# Designing a minibinder against a Pinibacter methyltransferase

Target methyltransferase: MMNDKLSLEIIEFGNTSIKLYVPGYGYVKQKYEESKLNAAGAHFPYWAKIWPAAIGMCNFINAHSSLITGKKVLELAAGLGLPSLLAAAYAAEVCCSDYLQDAIDVIDRSIAINEYNNIYTQLLNWHHLPDSLQADILLMSDVNYDEEEFAVLYKVIERFIAGGTTIILSTPQRLMAKSFIGKLMPWVAHQEEMEINVPEKTFVSIFVLRKKKKDKV

Starting binder: DLEFFRELFRDFLRRYRRRARDDDGDDDKAESYRQFFSYALQFFRSLFRDYLDDDDGDERVVRYRAQ

In silico complex, binder last:
């Protein structure tokens, strides 16, 4: 009964329309109260909102859809999964992942109503990724908000880059992440900035990261 | 339910205090933690607004056109 308190939002990017379930107050409260029963303790429900970085990533994907077309796409820490749902319009395959089952459950509802057959969810923790996990494109939206995670996040990025993955990182401009972003600069192949007004003005940076090409003589 | 919001805000403050205990005196770091706090306050306002806009359980369709 409380689990049916999802609102349906229709979000348009150019000519593409995405149907997205978004938890309401009752749903968020119920999941937060349930999480208090876990040994790990309650988790602040950041996963339950559309963040400006996800919108910025979707604007980028829409403008550069050839980067995604026909590719195997992975999203880590997807929250509500909006970038994955858009990517599924172009990609050969999309794995939309989060470490919270609550996020996965809502994403599965959104996948079903868009009637896509090339996108699936997976419960993934970036502290313990399977060795066999690989992708052509890795999407990371608003993942760099906790300094305690920056070291692990860098290792994840390094692993995928070494494996030949192109990473699209979308982030609001945060001064506390400046040093972390600086460490990624050797891999930056493309960078954009955009203004996202949802509901307040937020400046979002998009970084395309990939292995550095070597010149041969 | 105001108790839910108080508990959620307490949990956020606990996390914020851990980050703010870095005493290197870096003004850019302090500003970044204020931006993080402001970001979370936007989430609180949105959630509280949704609580006050008690819908009858019907699905609500919201359209957003990204530019």
């Amino acid at each position: 009964m409380m689990n049916d308190k999802l609102s349906l939002e229709i979000i348009e990017f150019g000519n593409t329309s995405i149907k997205l379930y978004v938890p309401g107050y009752g749903y968020v409260k119920q999941k937060y109260e349930e999480s208090k029963l876990n040994a790990a303790g309650a988790h602040f429900p950041y996963w339950a909102k559309i963040w400006p970085a996800a919108i910025g990533m979707c604007n980028f994907i829409n403008a550069h859809s050839s980067l995604i077309t026909g590719k195997k796409v992975l999203e880590l820490a997807a929250g509500l999964g909006l970038p994955s749902l858009l990517a599924a319009a172009y990609a050969a395959e999309v794995c939309c992942s989060d470490y919270l089952q609550d996020a996965i459950d809502v994403i599965d509802r959104s996948i079903a109503i868009n009637e896509y057959n090339n996108i699936y969810t997976q419960l993934l923790n970036w502290h313990h990724l399977p060795d066999s996990l690989q992708a052509d494109i890795l999407l990371m939206s608003d993942v760099n908000y906790d300094e305690e995670e920056f070291a692990v996040l860098y290792k994840v990025i390094e692993r995928f880059i070494a494996g030949g993955t192109t990473i699209i990182l979308s982030t609001p401009q945060r001064l506390m992440a400046k040093s972390f972003i600086g460490k990624l600069m050797p891999w930056v192949a493309h960078q954009e900035e955009m203004e996202i007004n949802v509901p307040e003005k937020t400046f979002v940076s998009i970084f395309v990261l990939r292995k550095k090409k070597k010149d041969k003589v | 339910d105001l108790e839910f919001f108080r508990e959620l805000f307490r949990d956020f403050l606990r996390r914020y205090r851990r980050r703010a205990r870095d005493d290197d005196g870096d003004d850019d770091k302090a500003e970044s933690y204020r931006q993080f706090f402001s970001y979370a306050l936007q989430f609180f306002r949105s959630l509280f607004r949704d609580y006050l806009d008690d819908d009858d359980g019907d699905e609500r369709v919201v359209r957003y056109r990204a530019q």

All structures and binding changes here come from computational prediction, not from measurement.

## R15→F, Y39→R, Q42→E and V62→I

The starting binder is the first reference. It has no reliably modelled position on the target, so its old contacts are unknown. Mutating R15 in helix 1, Y39 and Q42 in helix 2 and V62 in the tail is predicted to be neutral. The variant is also unplaced and is set aside.

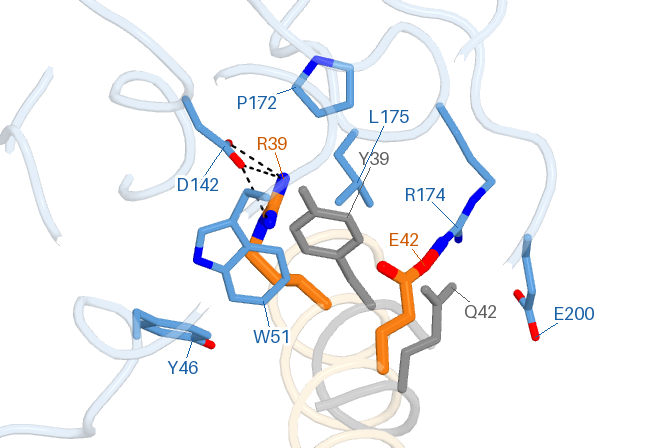
Binder Y39→R and Q42→E near target Y46, W51 and R174, with old side chains gray, new ones orange and target residues blue. In every panel, a dashed line is a polar contact in that particular model; a bond that most other predictions lack is treated as absent in the text.

## R19→K, F36→L, D50→Q and Q67→H

These mutations span both binder helices and the C-terminus, again without known contacts. The predicted effect is neutral, the binding mode stays uncertain, and the reference stands.

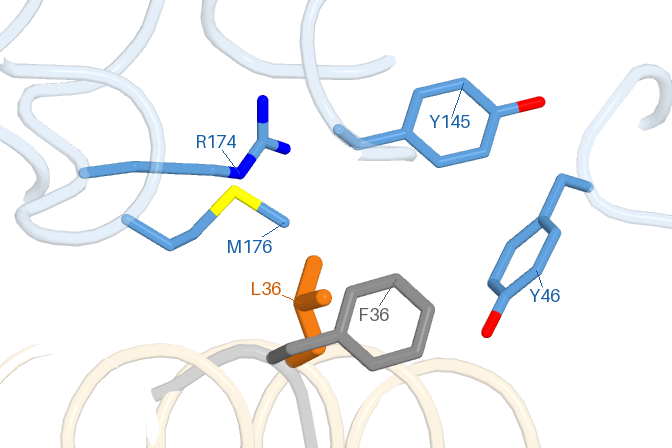
Binder F36→L with target Y46, Y145, R174 and M176.

## L8→K, L47→F and Q67→V

Binder L8 lies in helix 1, L47 in helix 2 and Q67 at the chain's end, none with an established partner. The variant is predicted to be deleterious and is dropped. Charging a hydrophobic helix position may be costly, but there are no trustworthy contacts to confirm this.

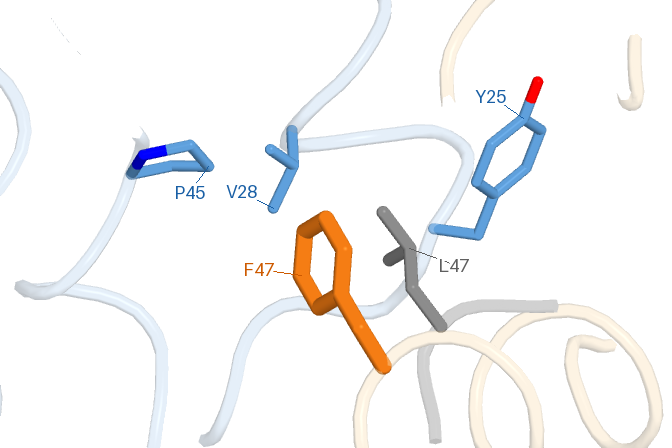
Binder L47→F with target Y25, V28 and P45.

## F36→Y, R65→Y and A66→G

Binder F36 in helix 2 gains a hydroxyl and two tail residues change, all with undefined prior contacts. This set is predicted to be neutral. No clear binding mode emerges, and the starting design remains the reference.

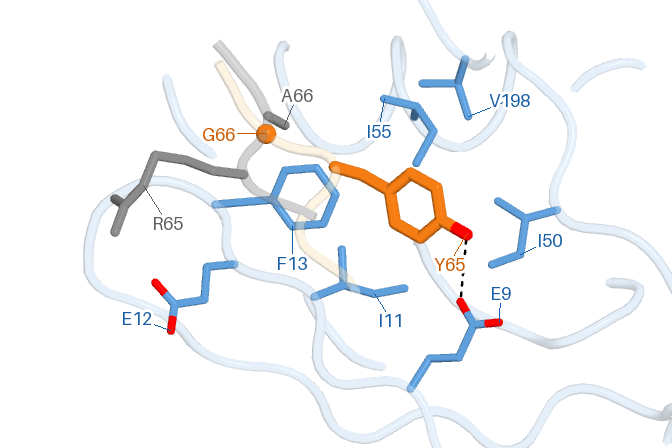
Binder R65→Y and A66→G with target I11, E12, F13 and V198.

## Y39→H and A40→G

Two neighbors in binder helix 2, whose partners are unknown, both shrink. The pair is predicted to stabilize the complex and becomes the reference.

The binder now has a defined position. Its H39 nestles against target Y46, W51 and Y145, while its G40 grazes Y46. Smaller side chains may let the helix settle onto this aromatic patch, though neither mutation is tested alone.

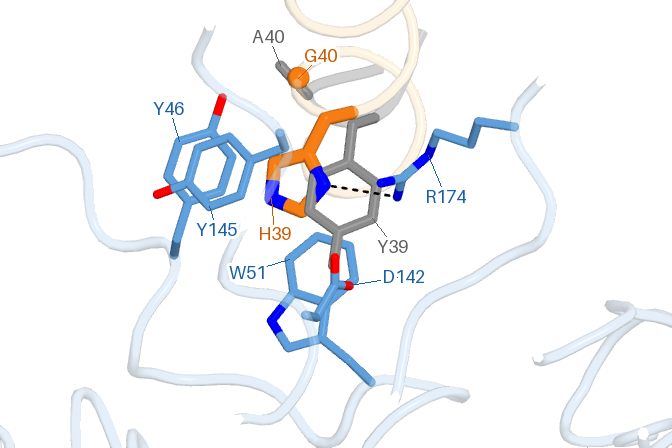
Binder Y39→H and A40→G with target Y46, W51 and Y145, the old binder superposed on the new pose.

## F44→L and Y64→R

Binder F44, in helix 2, rests against the target's own F44. In the tail, Y64 lies on target I11, I55 and V198 and makes a backbone hydrogen bond with E12. The mutations are predicted to be beneficial, and both are kept.

Binder L44 still meets target F44, now joined by binder R15. The new R64 forms a salt bridge with target E9 and backbone bonds with I10 and E12, while binder Q35 and E59 lose packing contacts. Either the charge pairing or the repacking around target F44 could explain the gain.

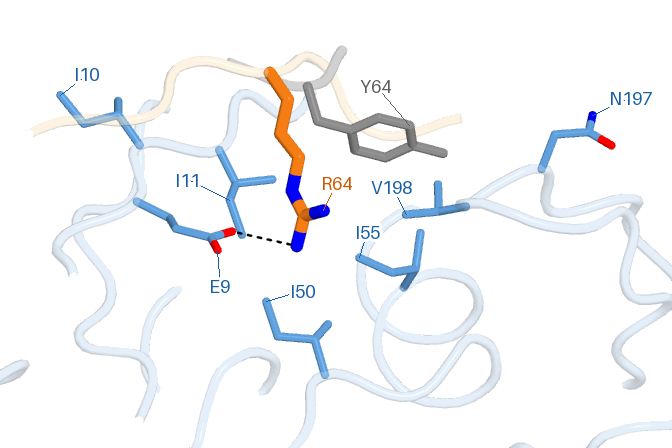
Binder Y64→R with target E9, I10, I11 and V198.

## Q42→E and R65→H

Binder Q42 leans on target W51 and hydrogen-bonds to R174, while binder R65 lies against target E12. The prediction is neutral, leaving the reference unchanged.

Binder E42 keeps the W51 contact and forms a salt bridge with target R174, but H65 only brushes target N59, and binder Q35 loses R174. An added salt bridge need not bring a net gain.

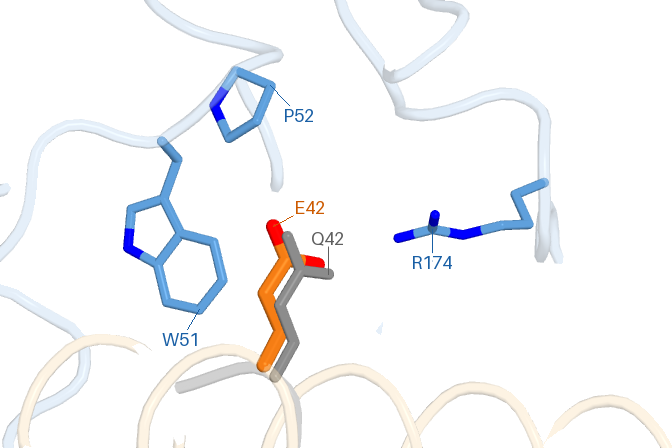
Binder Q42→E with target W51, P52 and R174.

## D22→R, D50→R and D54→E

Binder D22, in the loop between the helices, sits near the like-charged target E148. In helix 2, D50 forms a salt bridge with target K49, and D54 skims Y25. The variant is predicted to stabilize the complex and takes over as the reference.

Binder R22 only grazes target E148, R50 hydrogen-bonds to the backbone of target P23 and A48, and E54 has no lasting partner. Binder F5 gains a backbone bond to target Y25 and F43 reaches A48, while E7 loses K36. Relieved repulsion and arginine's reach toward backbone carbonyls plausibly outweigh the lost salt bridge.

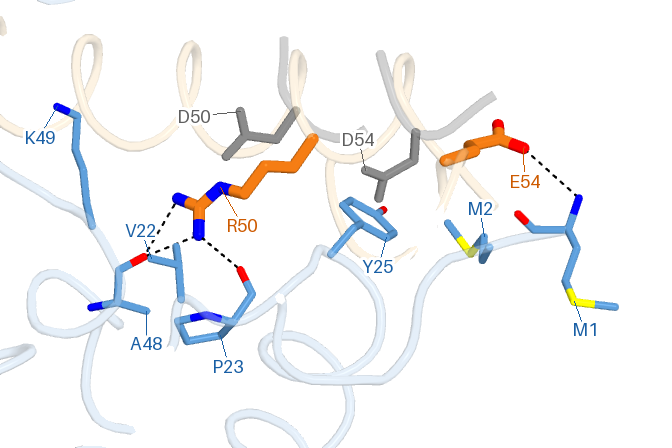
Binder D50→R and D54→E with target P23, Y25, A48 and K49.

## R45→A, E59→D and R60→N

Binder R45 in helix 2 pairs with target E200, while tail residues E59 and R60 engage target L8 through packing and a backbone bond, respectively. Shortening all three is predicted to be neutral, and the variant is not adopted.

None of the replacements holds a steady contact, and binder Q42 leaves target W51. These interactions appear to contribute little.

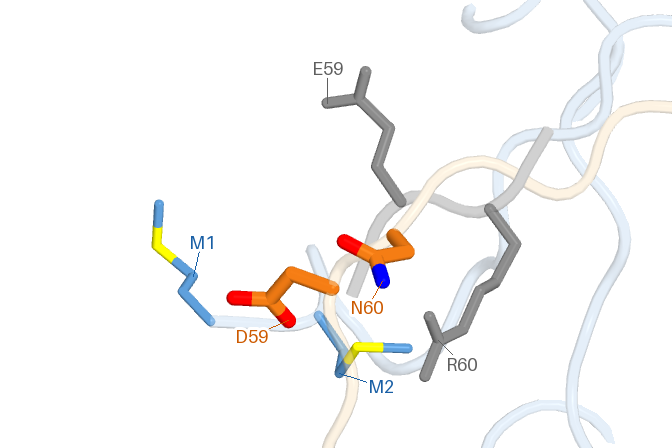
Binder E59→D and R60→N with target M1 and M2, the old binder superposed on the new pose.

## H39→Y and V62→I

Binder H39 occupies the patch of target Y46, W51 and Y145. Binder V62 touches target E9 and bonds to the I10 backbone. The variant is predicted to destabilize the complex, so the reference stays.

Binder Y39 keeps W51 and Y145, reaches target L175 and hydrogen-bonds to D142, but loses Y46. Binder I62 retains the old contacts and adds a backbone bond to target L8. The larger ring may seat less well, consistent with the earlier gain from Y39→H, although a second mutation accompanies both changes.

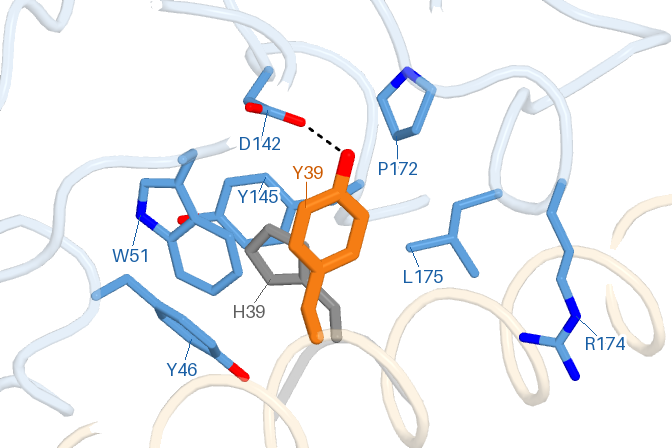
Binder H39→Y with target Y46, W51, D142, Y145 and L175.

## Q35→E, V62→I, R64→Y and Q67→N

Binder Q35 in helix 2 rests on target R174. In the tail, V62 contacts target E9 and I10, R64 now lies on I11 and V198, and Q67 brushes N59 and E195 to N197. Together the mutations are predicted to be deleterious and are discarded.

Binder E35 adds contacts with target L175 and M176, and Y64 with E12, F13 and I55. Binder I62 behaves like valine and N67 disengages. Elsewhere, binder F5 loses target Y25 and S32 loses E147, so the local gains may come at the expense of the wider fit.

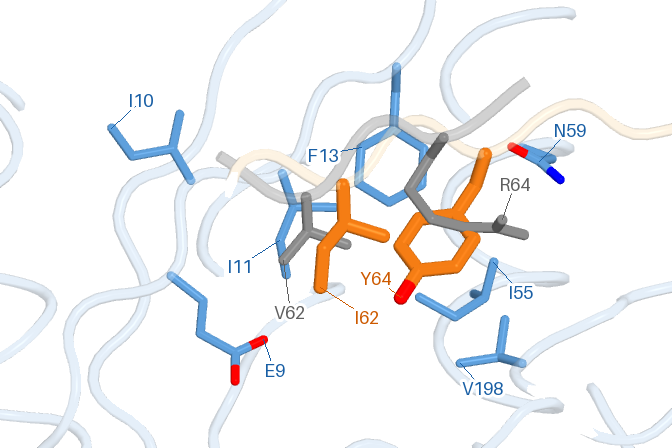
Binder R64→Y and V62→I with target E9, I11, F13, I55 and V198.

## F4→Y, R15→L, R50→Y and R64→H

In binder helix 1, F4 lies against target Y25, V28, K29 and Y32, and R15 touches F44 and bonds to the A42 backbone. Binder R50 bonds to the backbone of target P23 and A48, and R64 meets I11 and V198. This variant is predicted to be strongly deleterious and is rejected.

The binder no longer has a reliable placement. Losing arginine's hydrogen bonds or adding a hydroxyl to a well-packed ring could be responsible, but no single cause is isolated.

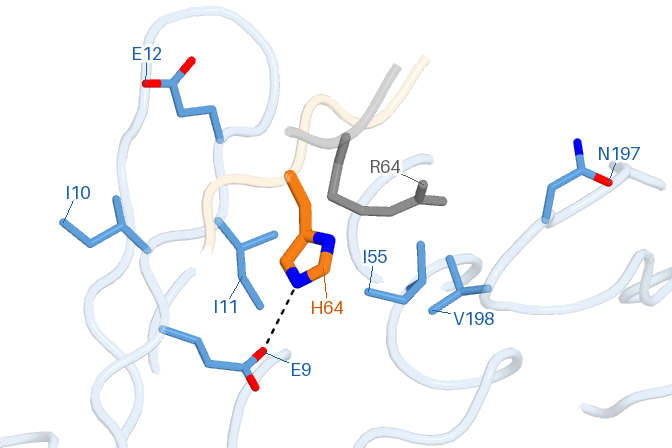
Binder R64→H with target E9, I11, E12 and V198.

## R22→Y and R63→M

Binder loop residue R22 grazes target E148, and tail residue R63 forms a salt bridge with target E12. Replacing both is predicted to be neutral, and the reference is retained.

Binder Y22 finds no stable partner, while M63 settles on target I10. This suggests that any earlier benefit at position 22 comes from removing the acid rather than adding a positive charge.

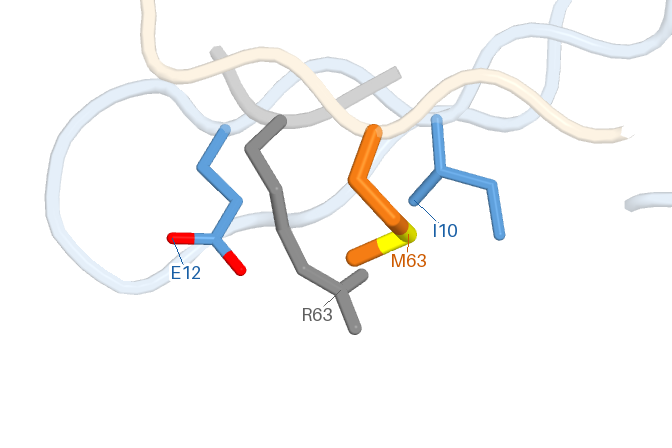
Binder R63→M with target I10 and E12, the old binder superposed on the new pose.

## F5→L, S46→D, D55→K and V62→P

Binder F5 in helix 1 bonds through its backbone to target Y25. In helix 2, S46 touches target K49 and D55 has no steady partner. In the tail, V62 contacts target E9 and I10. The set is predicted to be beneficial and becomes the reference.

Binder L5 and D46 preserve the old contacts, K55 stays free, and E54 gains target G24. Binder P62, lacking a backbone NH, lets go of the target, and R63 loses its salt bridge. An acid beside target K49 may help, but the contacts do not clearly explain the gain.

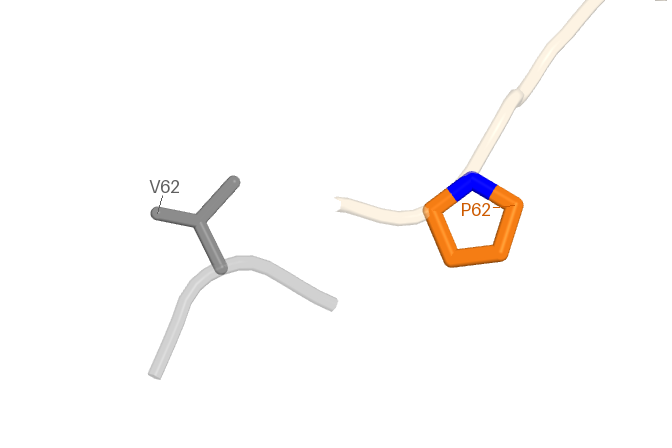
Binder V62→P, the old binder superposed on the new pose, with no target residue close enough to draw.

## E3→D and E59→D

Neither binder E3 in helix 1 nor E59 in the tail has a persistent target contact. Shortening these acids is predicted to be neutral, and neither mutation is kept.

Binder D3 remains free, D59 skims target S7, and P62 touches target L8. Such peripheral changes seem to matter little.

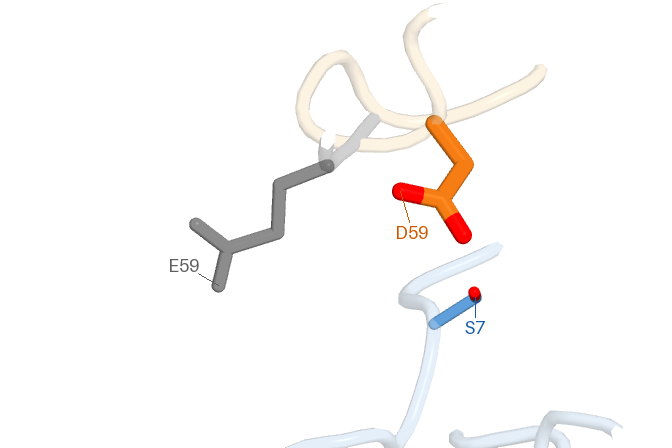
Binder E59→D with target S7, the old binder superposed on the new pose.

## The resulting design

The best design is the reference established by F5→L, S46→D, D55→K and V62→P. It has a confidently modelled interface and is predicted to bind far better than the start.

Final binder: DLEFLRELFRDFLRRYRRRARRDDGDDDKAESYRQFFSHGLQFLRDLFRRYLDEKDGDERVPRRRAQ

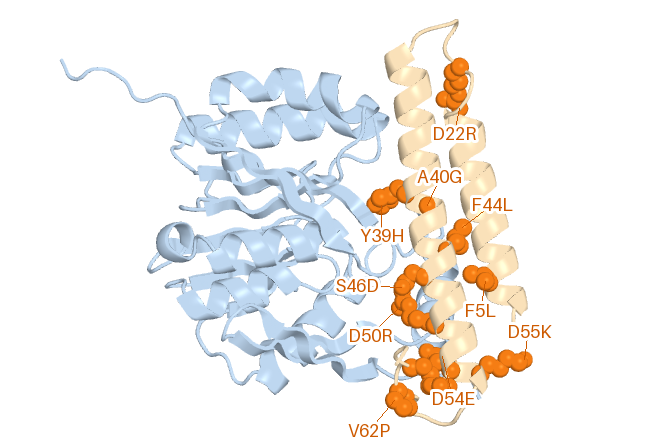
The final complex, with the target pale blue, the binder pale orange and side chains that differ from the start as orange spheres.

## What this target wants

The predictions favor two helices presenting hydrophobic side chains to the target's aromatic surfaces. Binder F4, L47 and Y51 gather around target Y25, while L8, F12, F43 and L44 cover target F44. Binder F43 also reaches target W51, beside the patch where a compact H39, accompanied by G40, is favored over tyrosine.

Around this core, the predictions favor long hydrogen-bond donors, with binder R15 and R50 reaching the target backbone. Complementary charges line the edges: binder R19 faces target D146 and E148, E7 faces K36, and D46 lies beside K49. Because mutations come in groups, these individual roles remain inferences.

The predictions argue against an acid near target E148, and against changing binder F4, R15, R50 and R64 together. They give little reason to chase extra salt bridges or tail contacts, since the final modelled interface holds without steady help from the tail.